Scientist: A phenylalanine on a helix sits in the middle of this site, on the protein-glutamate methylesterase from Sulfuricurvum. How does the nanobody meet it?

The target is: MNISSLILIGASTGGPGRIYSILSALESHFVGSVVIAQHMSAPFIPSFINQLQSIVSLPIISVNEPQKIKRAHIYVCSVTSELVLKGGEVWIEPMEEGDYPYNPQIDRLFASASSLPASMRRLGIILTGIGDDGALGALSLYESGGECLFESEESSIVYGMPRRAKELVSNAHVAGIVEIIERIKDFGGCRV

The starting nanobody is: QVQLVESGGGLVQPGGSLRLSCAASGFTLSDYDMGWFRQDPGKEREFVAALGPIFGLTAYADSVKGRFTISRDNAKNTLYLQMNNPKPEDTAVYYCARWKDPFNILNPENVDYWGQGTQVTVSS

Structure prediction before any mutation:
């Protein structure tokens, strides 16, 4: 396995601005693997990726077919996707889904990370958004030994998803966007 | 009361250009997913383009990508469709639309307000 740190980011209302701030702060020596599930209609995903790619030097990969997770790469879910271990390598794969009202589902992404080896460093982040998607997935990740970090009320545009996540994972850290960025950089920093 | 009023339709030659306008009243246009559909006689309305409220994200039907551009002017509360290099197949009635549910923008059943439509005819 050639990745050492996996960072999952879930967001809804207000999320694109937060994701823009996070990605614009990543420097060329960042070696973490980042997977993003931002609630939006799938036809908007290409425009979103194009805007994000203009402000970050790391490659951004759209997940519309199975992708191997690599160091220093960013993956944006076009549809509900799940992490899976195949031949000792971590992959992300699009999933068939029913009539769930939000795309992509954050719960399924986060819950799928709970099945990865306990020795793998995993950080689940829930940012601003309406509703409670991601809260159950964050609980699964936390119970499997992953770390969780939720956006604070003061930082959130809509304090729904991070509030619900904190209610289920009461021991998880809560932080504003500035501290969240610092924790991401530390988690996925370069090893000498 | 929510209203959407299209203008700017008419006759255009292939390879020319035309700009459609949709003046919105009764709501702030930039708070919603807004867009354009088109309809041939006897057919269902077909998605053309959408513009989201956050970051101005855009989506286009494959048949118009690279030729049509959706935009808005927030000060005028007006949505635009710039139609460059139109083809005879683009002949249709064009409708301005506001979505009630942004998570399936291709389905016209998710539109809660329509304009009256404006005819675009591309001569061949």
């Amino acid at each position: 396995m050639n990745i050492s740190s996996l960072i999952l980011i879930g967001a809804s209302t207000g999320g694109p601005g937060r994701i823009y701030s996070i990605l614009s702060a990543l420097e060329s020596h960042f070696v973490g693997s980042v997977v993003i599930a931002q609630h939006m209609s799938a036809p908007f995903i290409p425009s979103f990726i194009n805007q994000l790619q203009s402000i970050v030097s790391l490659p951004i990969i759209s997940v519309n077919e199975p992708q191997k997770i690599k160091r220093a790469h960013i993956y944006v879910c076009s549809v509900t996707s799940e992490l899976v271990l195949k031949g000792g390598e971590v992959w992300i794969e699009p999933m068939e889904e029913g009539d769930y009202p939000y795309n992509p589902q954050i719960d399924r992404l986060f819950a799928s990370a709970s099945s990865l080896p306990a020795s793998m460093r995993r950080l689940g982040i829930i940012l601003t958004g309406i509703g409670d998607d991601g809260a159950l997935g964050a609980l699964s990740l936390y119970e499997s030994g992953g770390e969780c970090l939720f956006e604070s009320e003061e930082s959130s545009i809509v304090y729904g998803m991070p509030r619900r996540a904190k209610e289920l994972v009461s021991n998880a850290h809560v932080a504003g966007i500035v501290e969240i960025i610092e924790r991401i950089k530390d988690f996925g920093g370069c090893r000498v | 009361q929510v209203q959407l009023v299209e203008s700017g339709g008419g006759l255009v030659q292939p390879g020319g250009s035309l700009r459609l306008s949709c003046a919105a009243s009764g709501f702030t246009l930039s708070d919603y997913d807004m867009g354009w559909f088109r309809q041939d006689p006897g057919k269902e309305r077909e998605f053309v383009a959408a513009l989201g409220p956050i970051f101005g994200l855009t989506a286009y039907a494959d048949s118009v990508k690279g030729r049509f551009t959706i935009s808005r002017d927030n000060a005028k509360n007006t949505l635009y469709l710039q139609m460059n290099n139109p083809k005879p197949e683009d002949t249709a009635v064009y409708y301005c639309a506001r979505w009630k549910d942004p998570f399936n923008i291709l389905n016209p059943e998710n539109v809660d307000y329509w304009g009256q439509g404006t005819q675009v005819t591309v001569s061949s």

Colleague: That is target Phe44, contacted by binder Ala50, Leu57 and Ala59 in CDR2 and Ile105 in CDR3. Numbering runs sequentially along each chain, not by an antibody scheme. The structures and binding changes all come from computation, not measurement.

Scientist: What does Asp101→Glu in CDR3 do?

Colleague: It is predicted to impair binding. Neither acidic side chain contacts the target steadily, and binder Asp33 gains contact with target Phe44, so the contacts don't explain the loss. The starting sequence remains the working design.

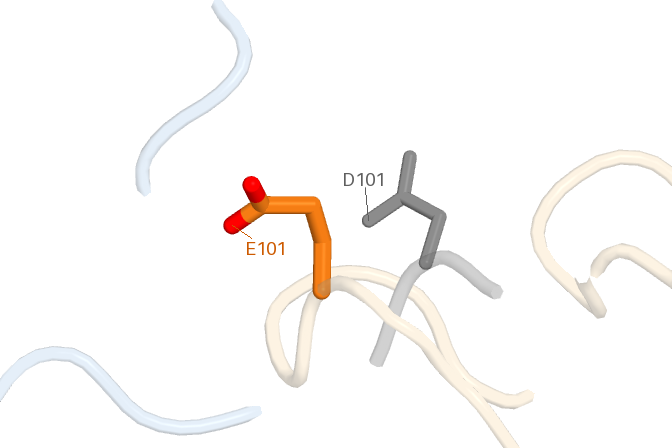
Asp101→Glu, with the old side chain gray and the new one orange; target residues, blue in close-ups, are too distant to appear. The close-ups each come from a single predicted structure, whose polar contacts are dashed; the discussion ignores those that don't recur across predictions.

Scientist: And Asp101→Glu together with Gly52→Phe in CDR2?

Colleague: The modelled interface deteriorates sharply, with no reliable placement for the binder. Gly52 only grazes target Phe44, and there may be no room for a ring there.

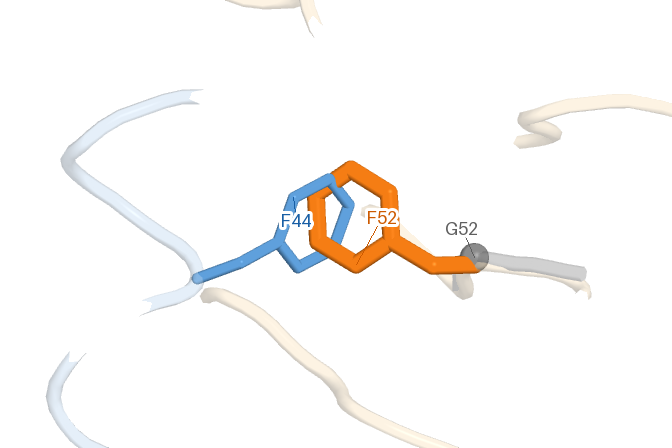
Gly52→Phe beside target Phe44.

Scientist: What about Phe55→Leu in CDR2?

Colleague: That is predicted to boost binding and becomes the working design. Leucine keeps the contact with target Pro16 and the backbone hydrogen bond to Gln51, while giving up Gly17. A smaller hydrophobic group may sit more comfortably against that helix.

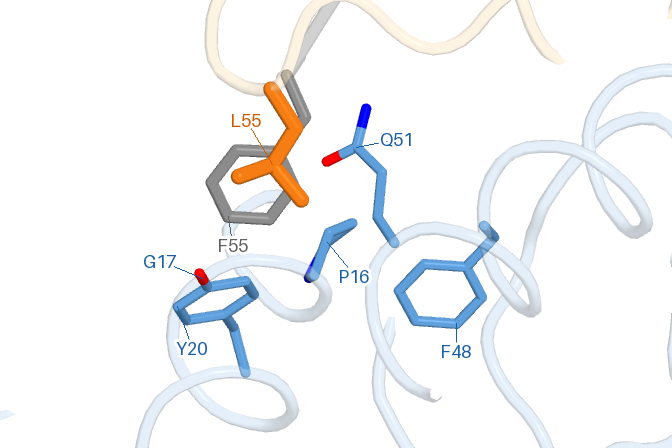
Phe55→Leu near target Pro16, Gly17 and Gln51.

Scientist: How does Leu57→Ala fare with Phe103→Gly in CDR3?

Colleague: The predicted effect is strongly negative, and no dependable pose emerges. Leu57 lies against target Met40, Phe44, Ser47, Phe48 and Gln51, and Phe103 against target His39 and Tyr102. Truncating both probably strips hydrophobic packing from both loops.

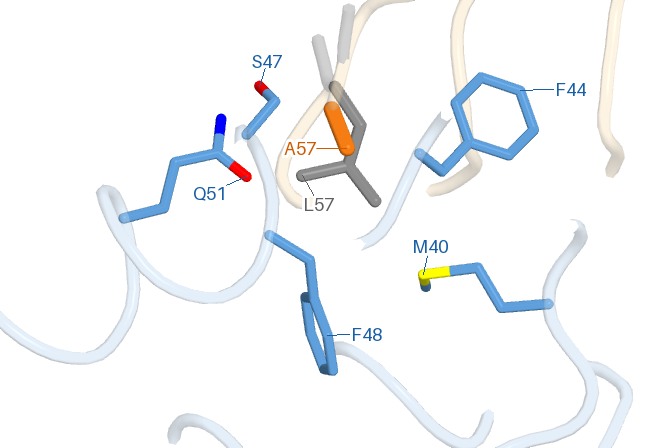
Leu57→Ala among target Met40, Phe44 and Phe48.

Scientist: Suppose CDR3 takes Phe103→Tyr and Asn104→Leu.

Colleague: The modelled interface improves, and both mutations carry forward. Tyr103 moves to target Met40 and Phe44, while Leu104, replacing an asparagine that only brushes target Ser41, takes over His39 and Tyr102. Both form backbone-to-backbone hydrogen bonds with Ser41. Binder Ile105 loses its hold on target Ser41 and Pro43, but binder Leu106 gains Ser41 and Phe44. The loop seems to resettle over more hydrophobic surface, though neither mutation can take sole credit.

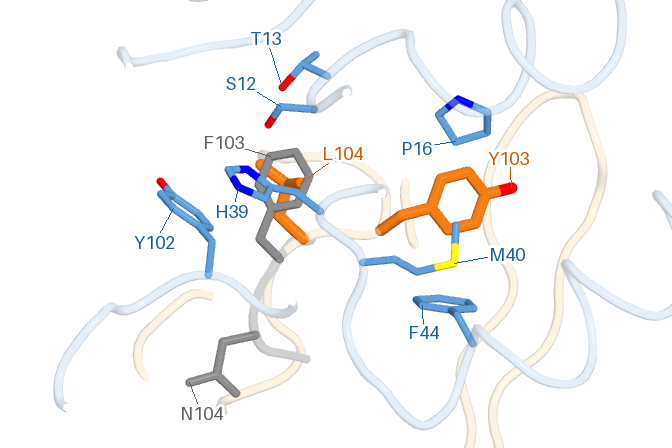
Phe103→Tyr and Asn104→Leu with target His39, Met40, Phe44 and Tyr102.

Scientist: What happens with Leu55→Gly and Tyr103→Lys?

Colleague: They are predicted to diminish binding greatly, leaving the pose uncertain. In the working design Leu55 rests on target Pro16 and Tyr20. Glycine removes that side chain, and a charged lysine is probably a poor partner for target Met40 and Phe44.

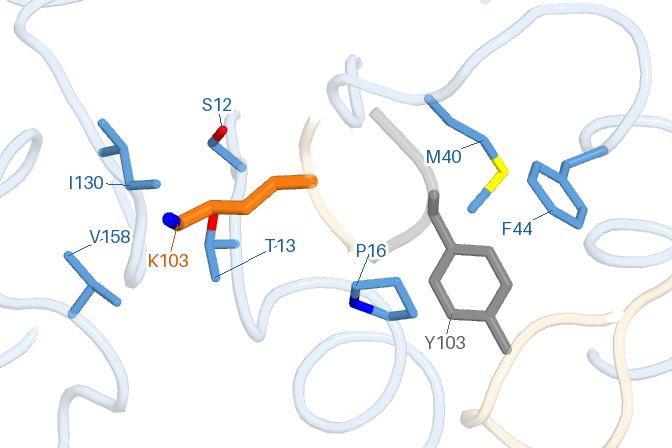
Tyr103→Lys near target Pro16, Met40 and Phe44.

Scientist: And Leu104→Ala alone?

Colleague: The modelled interface deteriorates markedly. Alanine loses target His39 and Tyr102 along with the backbone bond to Ser41, which it now merely skims. Leucine's bulk appears to supply packing and also hold the backbone in place.

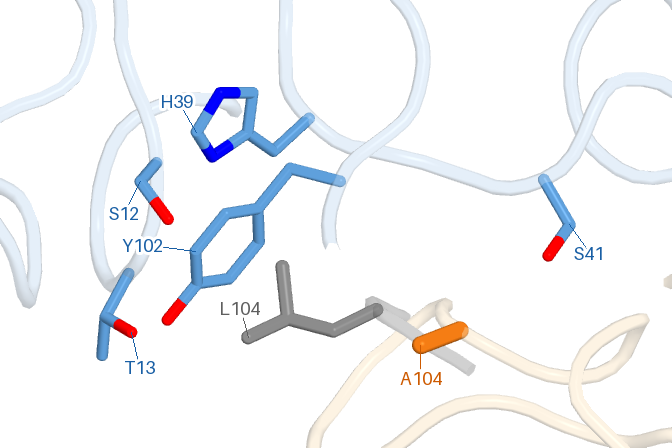
Leu104→Ala beside target His39, Ser41 and Tyr102.

Scientist: What if Gly52→Phe comes with Asp101→Ser?

Colleague: The predicted effect is heavily negative, with no trustworthy pose. Asp101 has no steady contact to lose, so suspicion falls on the ring crowding target Phe44, although no variant isolates it.

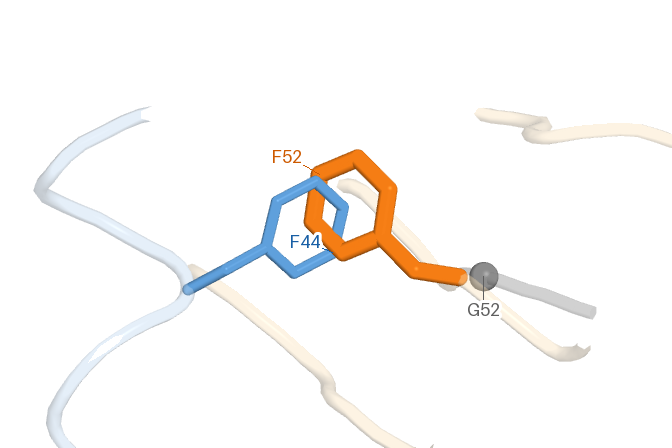
Gly52→Phe next to target Phe44.

Scientist: How about Tyr103→Phe with Leu106→Phe?

Colleague: That pair is predicted to impair binding severely, and the binder has no clear placement. Position 103 loses its hydroxyl, while a rigid ring replaces the leucine fitted against target Ser41, Pro43 and Phe44. Either could be responsible.

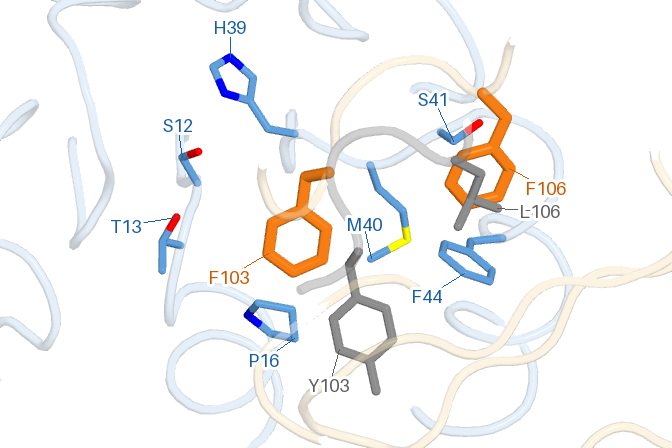
Tyr103→Phe and Leu106→Phe with target Met40, Ser41 and Phe44.

Scientist: Back in CDR2, what does Ala50→Ile do?

Colleague: The modelled interface deteriorates drastically, without a convincing pose. Alanine's methyl group already touches target Phe44, so a larger, branched side chain probably doesn't fit.

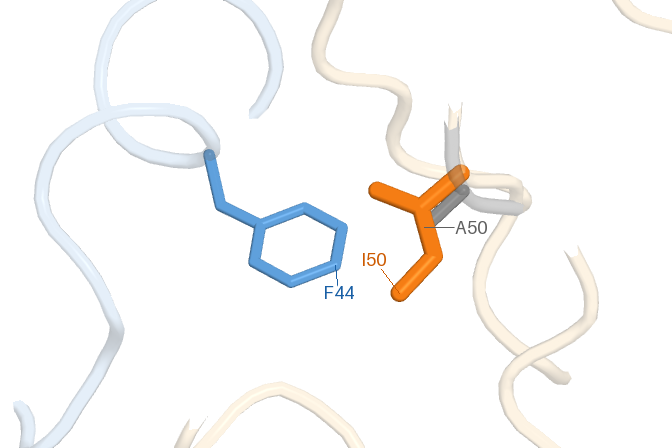
Ala50→Ile beside target Phe44.

Scientist: And Leu57→Ile?

Colleague: It is predicted to diminish binding substantially. Isoleucine keeps target Phe44, Ser47 and Phe48 but loses Met40 and Gln51, and binder Leu104 loses its backbone bond to target Ser41. The two side chains are isomers, which suggests that shape matters here as well as hydrophobicity.

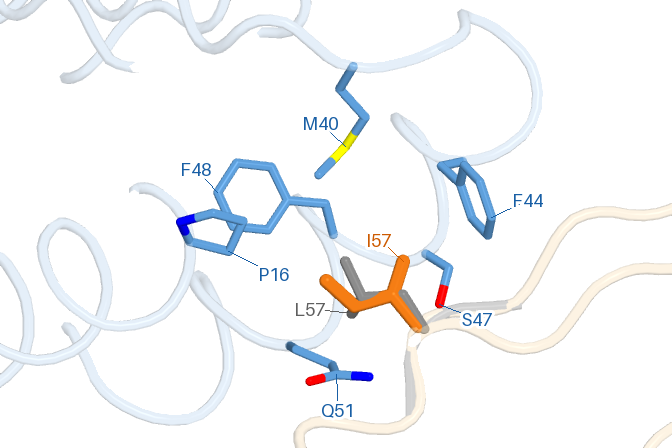
Leu57→Ile among target Met40, Phe44, Phe48 and Gln51.

Scientist: What comes of Ala50→Val plus Leu55→Met?

Colleague: The predicted effect is negative. Valine still touches target Phe44, and methionine keeps leucine's contacts while adding target Phe48 and Gln51. The contacts don't account for the decline; crowding at 50 or methionine's flexibility might.

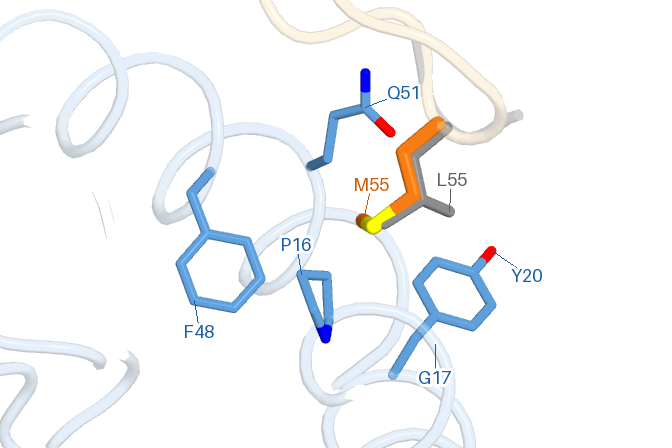
Leu55→Met near target Pro16, Tyr20, Phe48 and Gln51.

Scientist: How does the variant with Tyr103→Arg and Ile105→Leu compare?

Colleague: Its modelled interface deteriorates steeply. Arginine lies against target Tyr102 and Ile130 instead of Met40 and Phe44. Position 105 trades packing against target Tyr102 for glancing contacts, and binder positions 103 and 104 lose their backbone bonds to target Ser41. The loop appears to slip out of its seat.

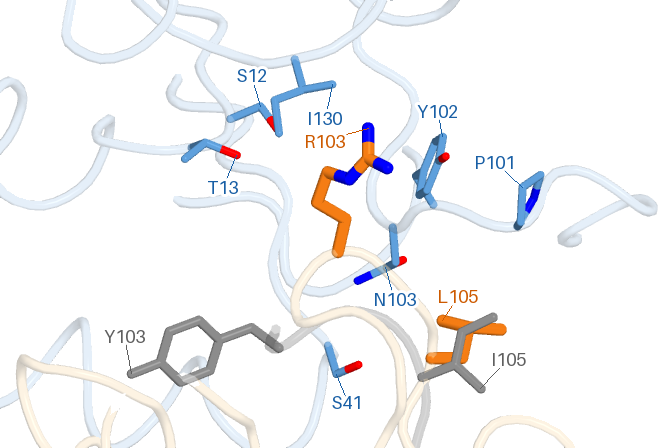
Tyr103→Arg and Ile105→Leu with target Ser41, Tyr102 and Ile130.

Scientist: What about Leu57→Ala with Thr58→Gly?

Colleague: Together they are predicted to impair binding greatly, and no credible pose remains. Alanine presumably cannot fill leucine's place by target Phe44 and Phe48. Thr58 bonds to target Ser47 through its backbone, which glycine retains but may make too mobile.

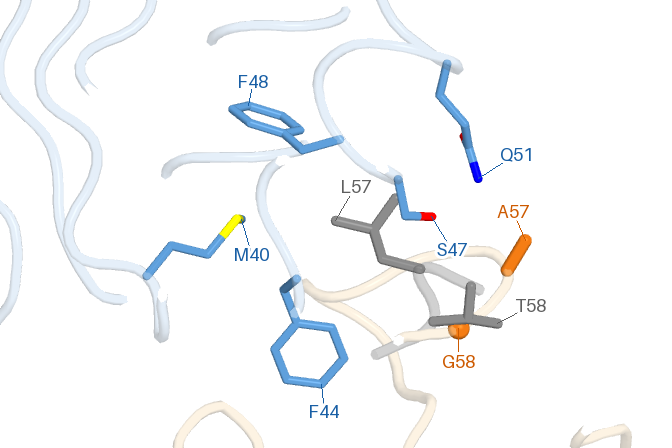
Leu57→Ala and Thr58→Gly near target Phe44, Ser47 and Phe48.

Scientist: And aromatics, Ala50→Trp and Leu57→Phe?

Colleague: The predicted effect is very negative, with the pose unresolved. Both original residues already touch target Phe44, so the added rings probably overfill the space around it.

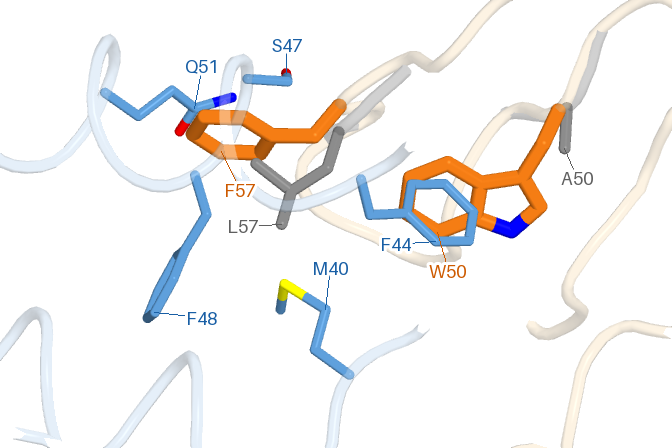
Ala50→Trp and Leu57→Phe with target Met40, Phe44 and Phe48.

Scientist: In CDR3, what do Ile105→Pro and Leu106→Met do?

Colleague: They are predicted to diminish binding. Proline gives up target Tyr102 and only brushes Ser41 and Pro101, while methionine keeps Pro43 and Phe44 but loses Ser41. Binder Leu104 also loses its backbone bond to that serine, perhaps because proline reshapes the loop.

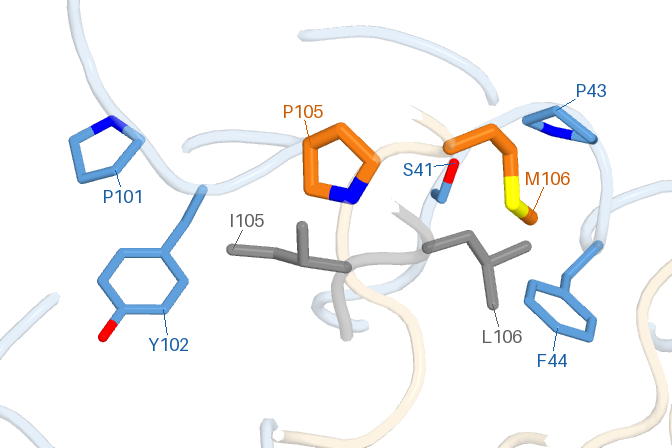
Ile105→Pro and Leu106→Met near target Ser41, Pro43, Phe44 and Tyr102.

Scientist: Suppose Leu29→Asp in CDR1 accompanies Asp101→Glu.

Colleague: This variant is predicted to improve binding and becomes the working design. Position 29 has no steady target contact either way, and the longer Glu101 just reaches target Thr13 and Ile130, so contacts explain little. Asp101→Glu alone is unfavorable in the starting design; the difference could lie in Asp29 or in the mutations adopted since.

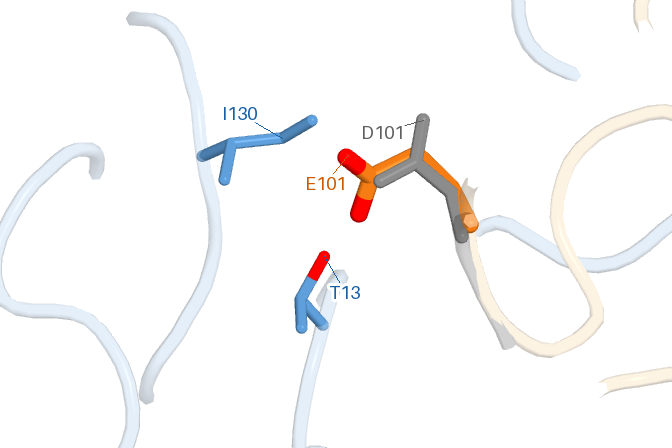
Asp101→Glu near target Thr13 and Ile130.

Scientist: And Leu57→Gln with Ala59→Met?

Colleague: The modelled interface deteriorates badly, with no reliable pose. Glutamine brings a polar amide to a largely hydrophobic patch, and methionine may be too long where Ala59 meets target Pro43 and Phe44.

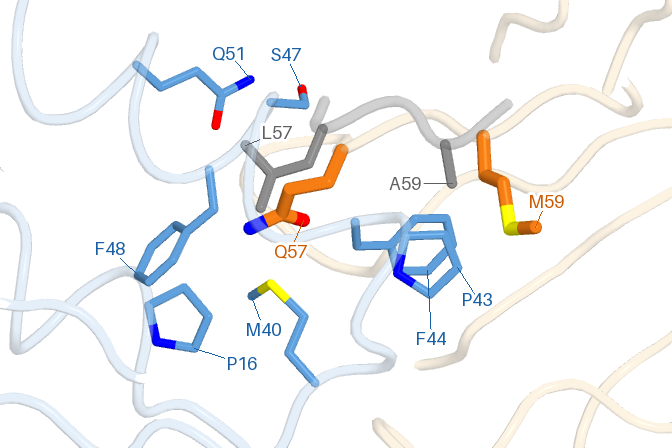
Leu57→Gln and Ala59→Met with target Pro43, Phe44 and Phe48.

Scientist: Which design comes out best overall?

Colleague: The one carrying Leu29→Asp, Phe55→Leu, Asp101→Glu, Phe103→Tyr and Asn104→Leu. It is predicted to bind far better than the start, with a confidently modelled interface.

Its sequence is: QVQLVESGGGLVQPGGSLRLSCAASGFTDSDYDMGWFRQDPGKEREFVAALGPILGLTAYADSVKGRFTISRDNAKNTLYLQMNNPKPEDTAVYYCARWKEPYLILNPENVDYWGQGTQVTVSS

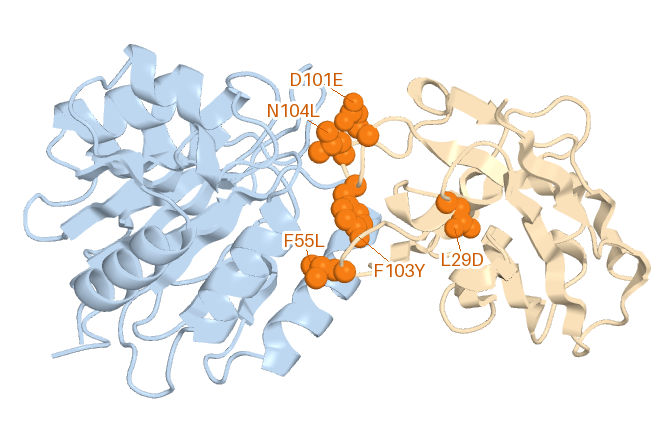
The whole final complex, with the target pale blue, the binder pale orange and side chains that differ from the start as orange spheres.

Scientist: So what does this target want from a binder?

Colleague: The predictions favor a close, mostly hydrophobic fit around target Phe44, made by binder Asp33, Ala50, Leu57, Ala59, Tyr103 and Leu106. In CDR2, they favor leucine at 57, leucine over phenylalanine at 55, and small residues at 50 and probably 52 and 59, with backbone bonds to target Ser47 and Gln51. In CDR3, they favor tyrosine at 103 against target Met40 and Phe44 and leucine at 104 against His39 and Tyr102, both bonded to the backbone of target Ser41, followed by aliphatic Ile105 and Leu106. They argue against crowding Phe44, changing the branching at 57 or shortening 104. Judging from paired mutations only, they also disfavor a positive charge at 103 and a polar or shortened side chain at 57.